The target is a cyanovirin-N domain-containing protein from Microdochium trichocladiopsis, and the sequence shown may be one domain of it.

Target sequence: MHFKTATIVALTASLGGNLFTSAAPVADVTIPKTLEIREILGDKTISLGKRDGGFLGSCRNVRLDGGAKTWLVAECRNLSGGWPTSRLNMNRCFVNSNGRLGYLQNGGYGGSCDVGGSFLSPSNELVINCPGYNGVWSGTLAYRINDHITNASGQLMCFGGST

The binder is a helical minibinder of 65 residues.

Starting sequence: MRRDQIDRLADFIAERMGLTPRQAEGIRNVLYAQSGASLEDLLRRSLRFLSDEDKAAARRFVAEM

Predicted starting complex, target first:
């Protein structure tokens, strides 16, 4: 039984083999799907857009709030081994960019998208229809919120914050 | 797929998932925008949110068109 092995791989890989262009600590680039946390983040970035997120690995009973469907609700494992219920207003996390969701702090996607019609797919992606800037609805599309929302000791968060 | 086939598939998906009219409209718009794609491409990409059961049902539905 080797579930620990997968976790370790995500934390330590930082192979010099392809010293990605190292210069920019920010506009990151991609490397092996292993995340590395204490690796040299000053000069290099390991994974683009995937450093946030991962809440599905340590949360359960994931759902949208029945009354306010911009709120993601889940029980998330904390450092004490508990599973407190946490809520996150995803307006803090996502924006409607011309009919498609994007990751932007306080993006306020719920102000234009069909939130009432939104739901979570079986894999807990946010399925939602949003209008483009020309007023044309782009279609019902799934968005991988797990790429961006994290569990910080029992609290759902994006952009370093929660509710 | 032809437009009438797209409409029938979107209605089938909407009924199986219990989608609202707005959600069903969203499915039709996705399918219209990708009318040249194969069903398998759609199921891997734009329709990946369907359960495995609903994907199988969609395959049977299209095969019987």
């Amino acid at each position: 039984m080797h579930f620990k092995t997968a976790t370790i791989v995500a934390l330590t890989a930082s192979l010099g083999g392809n010293l990605f262009t190292s210069a920019a600590p920010v506009a990151d680039v991609t490397i092996p799907k292993t995340l590395e946390i204490r690796e040299i983040l000053g000069d290099k970035t390991i994974s683009l857009g995937k450093r946030d997120g991962g809440f599905l690995g340590s949360c359960r009973n994931v759902r949208l709030d029945g009354g306010a469907k911009t709120w993601l609700v889940a029980e998330c494992r904390n450092l004490s081994g508990g599973w407190p219920t946490s809520r996150l207003n995803m307006n803090r996390c996502f924006v409607n960019s011309n009919g498609r969701l994007g990751y932007l702090q306080n993006g306020g996607y719920g102000g234009s998208c069909d939130v009432g019609g939104s739901f979570l797919s079986p894999s807990n992606e946010l399925v939602i229809n949003c209008p483009g800037y020309n007023g044309v609805w782009s279609g019902t599309l799934a968005y991988r919120i797990n790429d961006h929302i994290t569990n910080a000791s029992g609290q759902l968060m994006c952009f370093g914050g929660s509710t | 797929m032809r437009r009438d086939q797209i409409d029938r598939l979107a209605d089938f998906i909407a009924e199986r998932m219990g989608l609202t009219p707005r959600q069903a409209e969203g499915i039709r718009n996705v399918l219209y925008a990708q009318s040249g794609a194969s069903l398998e491409d759609l199921l891997r990409r734009s329709l990946r949110f369907l359960s495995d059961e609903d994907k199988a049902a969609a395959r049977r539905f299209v095969a019987e068109m």

The site on the target takes in helical Gly116 and Gly117, strand residues including Phe119, Glu125, Val127 and Ala142, and loop residues including Lys69, Asp114, Pro122, Gly139 and Thr140. Below, residues numbered up to 65 are the binder's, and all higher numbers are the target's.

All structures and binding outcomes here come from computation, and none has been measured. Each step makes one or two swaps in the parent sequence, the best design up to that point, and is compared with it.

## Step 1: Gln23 to Arg

Gln23, in the binder's second helix, lies against the target's Gly117 and Phe119 and hydrogen bonds with Gly117 and Thr140. With Arg here, predicted affinity decreases sharply, and the swap is dropped. The model cannot place the variant reliably. A longer, positive side chain may fit poorly so near Lys69.

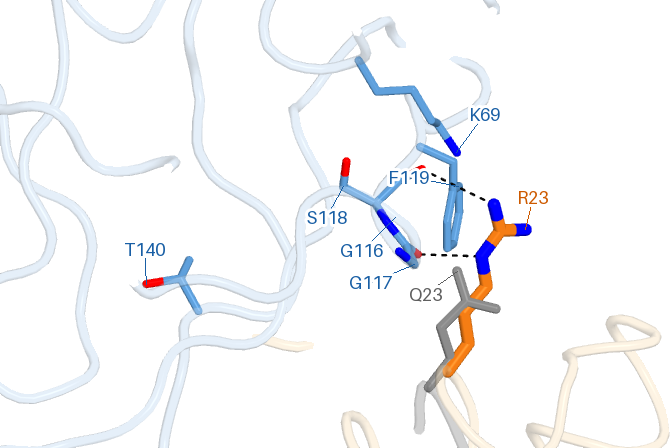
Gln23 to Arg near Lys69, Gly117 and Phe119, with the old side chain gray, the new one orange and target residues blue. Each close-up shows one of several predicted models, with close polar atoms joined by dashes; a bond that most other predictions lack is treated as absent in the text.

## Step 2: Arg22 to Ser

Neighboring Arg22 rests against the target's Asp114 and Trp137. The Ser variant scores far below the parent sequence and is discarded. No dependable binding mode emerges, perhaps because Ser is too short to cover the same surface.

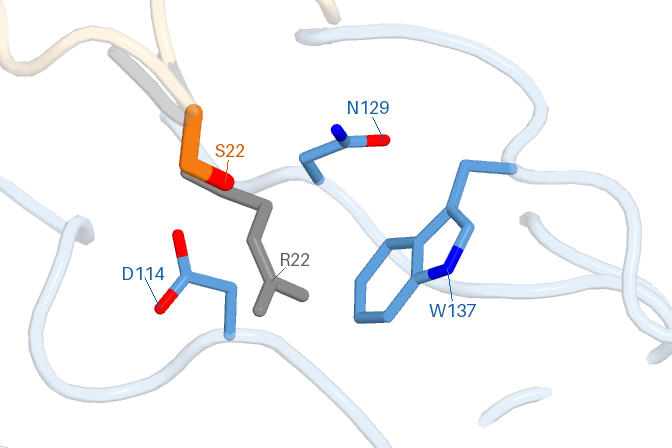
Arg22 to Ser, with Asp114, Asn129 and Trp137 of the target.

## Step 3: Leu19 to Met, Arg48 to Tyr

Both positions are in binder loops. Leu19 leans on Phe119, while Arg48 forms a salt bridge with Glu125, hydrogen bonds to the Ala142 backbone and sits near the like-charged Arg144. Predicted affinity decreases steeply, so neither swap stays. The complex is too uncertain to read. Tyr cannot keep the salt bridge, but either swap could be responsible.

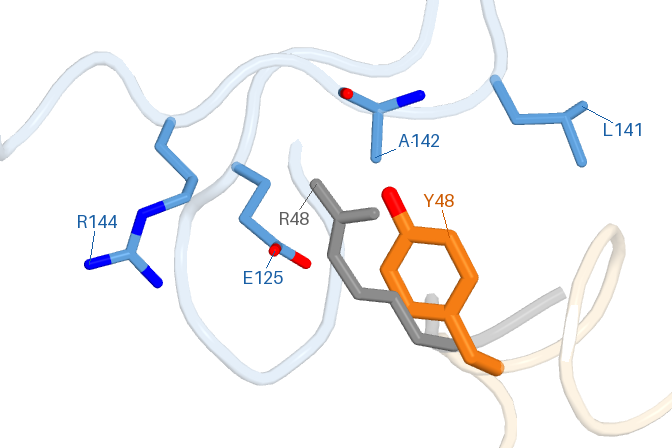
Arg48 to Tyr beside the target's Glu125, Ala142 and Arg144.

## Step 4: Arg22 to Tyr

Tyr replaces the Arg that touches Asp114 and Trp137. This variant scores below the parent sequence, which stands. Tyr22 hydrogen bonds to Asp114 and lies on Gly116 and Gly117, while binder Phe49 loses touch with Ala142. A neutral hydrogen bond may be a poor substitute for positive charge near Asp114.

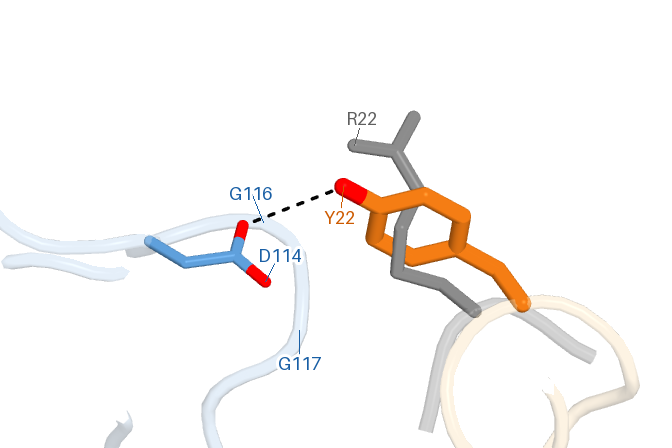
Arg22 to Tyr, shown with Asp114, Gly116 and Gly117.

## Step 5: Arg22 to Leu, Ser51 to Leu

The swap of Arg22, on Asp114 and Trp137, is paired with one at loop residue Ser51, which only grazes Pro122. The result is a large decrease in predicted affinity, and both are dropped. No trustworthy pose is found. Leu offers Asp114 no polar partner, though the Ser51 swap may share the blame.

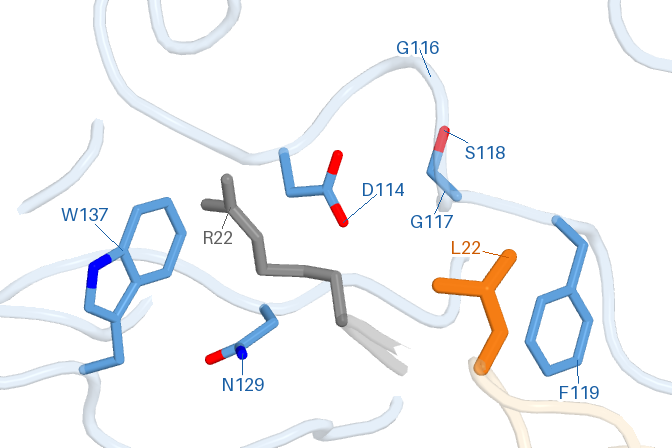
Arg22 to Leu among the target's Asp114, Gly117 and Trp137.

## Step 6: Gly26 to Asn

Gly26, in the second helix, makes a backbone-to-backbone hydrogen bond with Thr140. Predicted affinity is essentially unchanged with Asn, and the parent sequence remains. Asn26 instead hydrogen bonds to the Gly117 backbone and touches Gly117 and Asn129, and binder Val30 picks up Leu141. The gains and the loss seem to cancel.

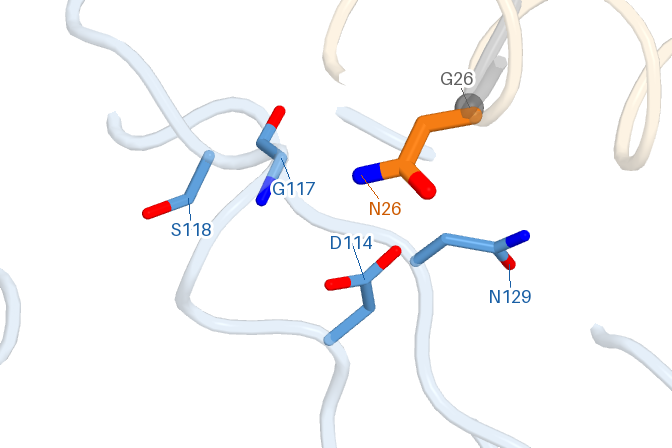
Gly26 to Asn near the target's Gly117 and Asn129.

## Step 7: Phe49 to Val

From a binder loop, Phe49 sits against Phe119, Val127 and Ala142. Val scores far below it and is rejected. The variant has no well-defined placement, probably because a short branched side chain cannot span this hydrophobic patch as a ring does.

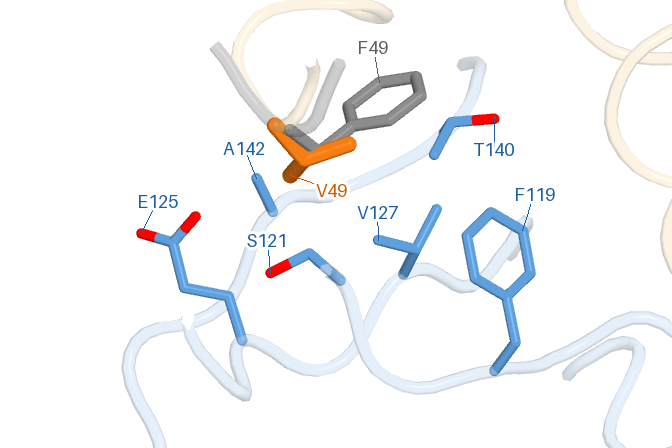
Phe49 to Val, with Phe119, Val127 and Ala142 of the target.

## Step 8: Gln23 to Glu, Gln34 to Arg

Gln23 contacts Gly117, Phe119 and Thr140, whereas loop residue Gln34 has no lasting contact with the target. Predicted affinity increases greatly, and this design becomes the parent sequence.

Glu23 gives up the hydrogen bonds of Gln but stays on Gly117 and Phe119 and forms a salt bridge with Lys69. Arg34 makes no stable contact. Elsewhere, Arg22 gains Gly117, Ile27 gains Phe119, and Phe49 loses Ala142. The new charge pair is the likeliest cause and fits the result with Arg23, although neither swap is tested alone.

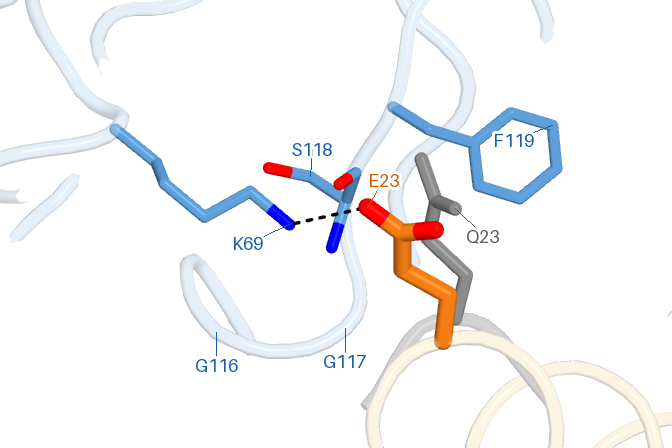
Gln23 to Glu beside the target's Lys69, Gly117 and Phe119.

## Step 9: Leu19 to Ala, Glu23 to Phe

Leu19 touches Phe119, and Glu23 pairs with Lys69 while lying on Gly117 and Phe119. The double variant scores far below the parent sequence and is set aside. Its position on the target is unresolved. Shortening Leu19 and removing the salt bridge are both plausible costs.

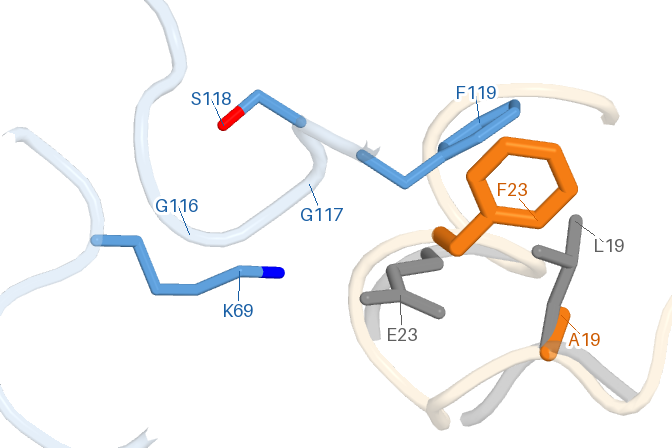
Glu23 to Phe and Leu19 to Ala, shown with Lys69, Gly117 and Phe119.

## Step 10: Arg22 to Tyr, Arg48 to Pro

In the current parent sequence, Arg22 forms a salt bridge with Asp114 and covers Gly116 and Gly117. Arg48 pairs with Glu125 and contacts Ala142. Predicted affinity decreases heavily, and the swaps are not kept. No reliable complex is modelled. Two charge pairs become impossible at once, and Pro may also distort the loop.

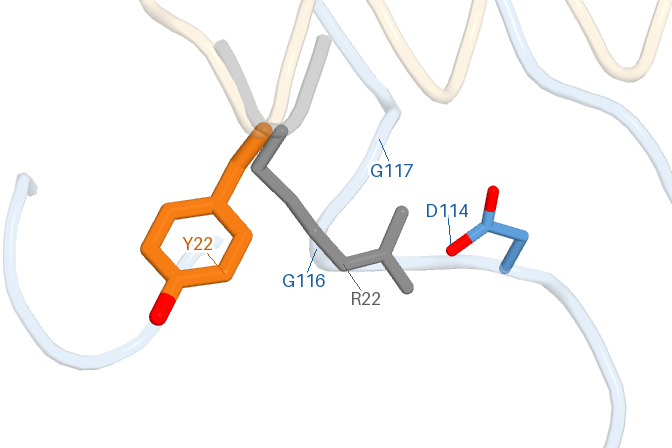
Arg22 to Tyr near the target's Asp114, Gly116 and Gly117.

## Step 11: Met17 to Val, Phe49 to Tyr

Met17, in the first helix, now rests on Pro122, and Phe49 on Phe119 and Val127. Together the swaps score below the parent sequence, so they are dropped. Val17 leaves Pro122 and only brushes Phe119, while Tyr49 keeps both ring contacts and adds Ser121. The cost could come from Val's shorter reach or from a hydroxyl on a hydrophobic patch.

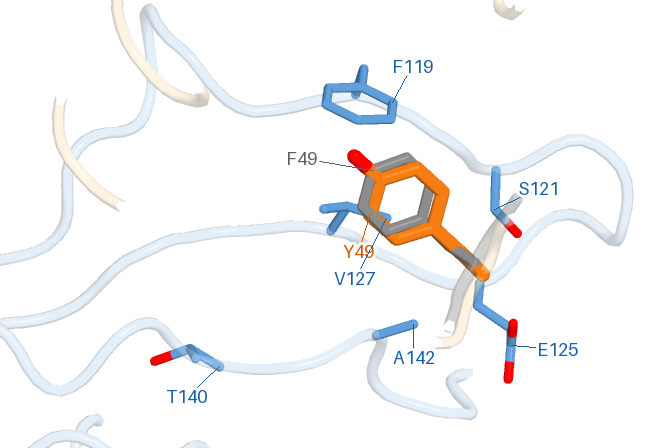
Phe49 to Tyr, with the target's Phe119, Ser121 and Val127.

## Step 12: Ala10 to Val

Ala10 sits in the first helix without any persistent target contact. With Val, predicted affinity increases, and the swap is carried forward. Val10 also stays clear of the target, and binder Val30 loses a contact with Thr140, so the contacts do not explain the gain. Better packing within the binder is one possibility.

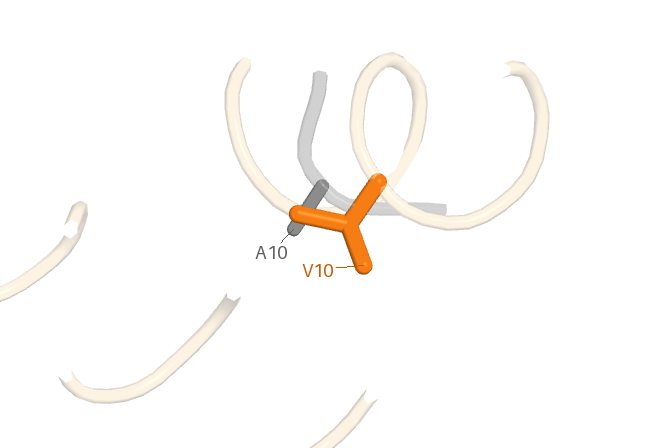
Ala10 to Val, with no target residue near enough to be drawn.

## Step 13: Arg22 to Asp

This swap reverses the charge of the Arg that pairs with Asp114 and covers Gly116 and Gly117. The variant scores below the parent sequence, and Arg stays. Asp22 merely skims the two glycines. It seems too short to cover them, and its charge cannot complement Asp114.

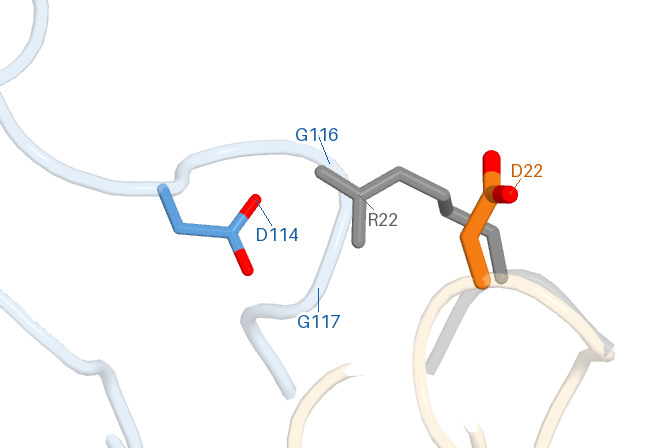
Arg22 to Asp beside Asp114, Gly116 and Gly117 of the target.

## Step 14: Arg22 to Leu

The same Arg, with its salt bridge and glycine contacts, is swapped for Leu alone. Predicted affinity decreases, leaving the parent sequence in place. Leu22 touches only Gly116. As with Ser, Tyr and Asp, the likely problem is that it lacks Arg's combination of reach and positive charge.

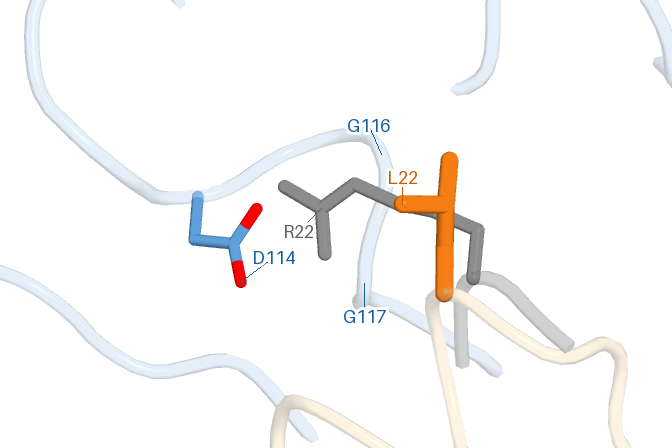
Arg22 to Leu, shown with the target's Asp114, Gly116 and Gly117.

## Step 15: Met17 to Leu, Ser46 to Asp

Met17 lies on Pro122, and Ser46, in the third helix, makes glancing contact with Thr140. The pair scores above the parent sequence and both swaps are adopted. Leu17 keeps the Pro122 contact, and Asp46 hydrogen bonds to Thr140 through its own backbone. A snugger fit at Pro122 or the new bond may help, but the two cannot be separated.

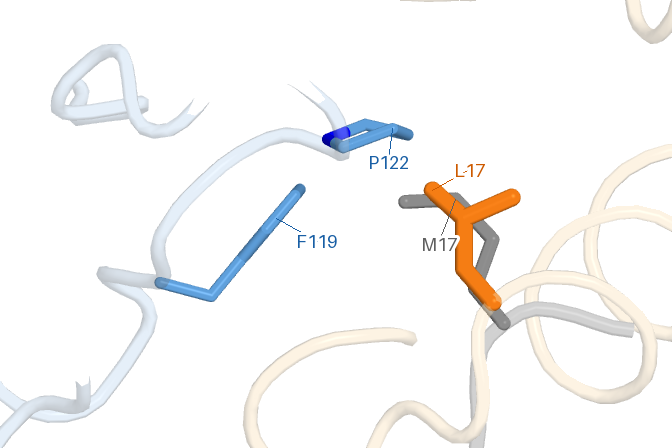
Met17 to Leu near the target's Phe119 and Pro122.

## Step 16: Glu23 to Ser, Phe49 to Leu

Glu23 pairs with Lys69 and touches Gly117 and Phe119, while Phe49 contacts Phe119, Val127 and Thr140. Predicted affinity decreases by a wide margin, and neither swap is kept. The model settles on no credible arrangement. Losing the charge pair, the ring or both could account for this.

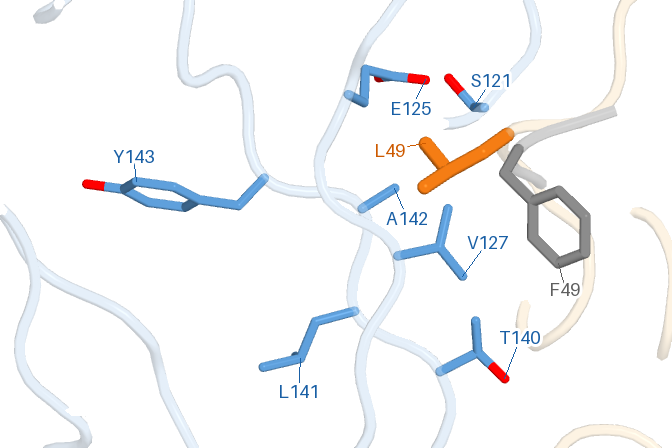
Phe49 to Leu, with Val127, Thr140 and Ala142 of the target.

## The resulting design

The best design is the one from step 15. It carries Ala10 to Val, Met17 to Leu, Gln23 to Glu, Gln34 to Arg and Ser46 to Asp. It scores far above the starting sequence, and its interface is predicted with confidence.

Final sequence: MRRDQIDRLVDFIAERLGLTPREAEGIRNVLYARSGASLEDLLRRDLRFLSDEDKAAARRFVAEM

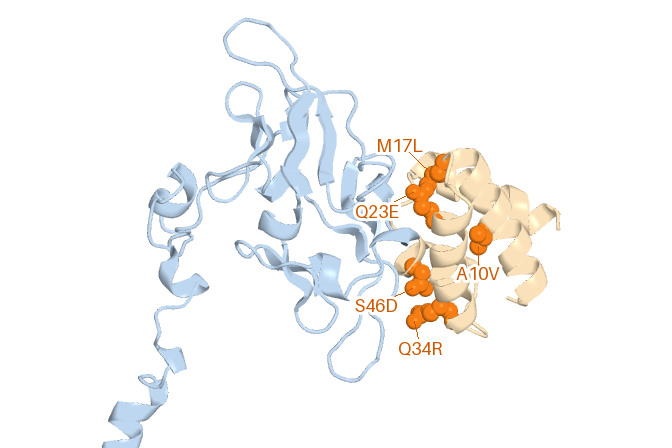
The whole final complex, with the target pale blue, the binder pale orange and side chains that differ from the start as orange spheres.

## What the target wants

The predictions favor two neighboring, opposite charges on the binder's second helix. Arg22 pairs with the target's Asp114 and Glu23 with its Lys69, while their long side chains cover the Gly116 and Gly117 surface. Every replacement for Arg22 scores lower, and Arg at position 23 scores far below Gln.

They also favor hydrophobic side chains around the target's Phe119, supplied by Leu19, Ile27 and Phe49. Position 49 appears to need a ring: Val does badly alone, and Leu and Tyr appear only in lower-scoring pairs, with Tyr's the milder loss. At the margins, Leu17 rests on Pro122, Val30 on Gly139, and the Asp46 backbone bonds to Thr140. Val10 helps predicted affinity without touching the target.

On these predictions, avoid removing or reversing the charges at positions 22 and 23, or shrinking Phe49. Treat Leu19 and Arg48 cautiously too. Every variant that alters either scores far lower, although neither is swapped alone and Arg48 is not among the final design's main contacts.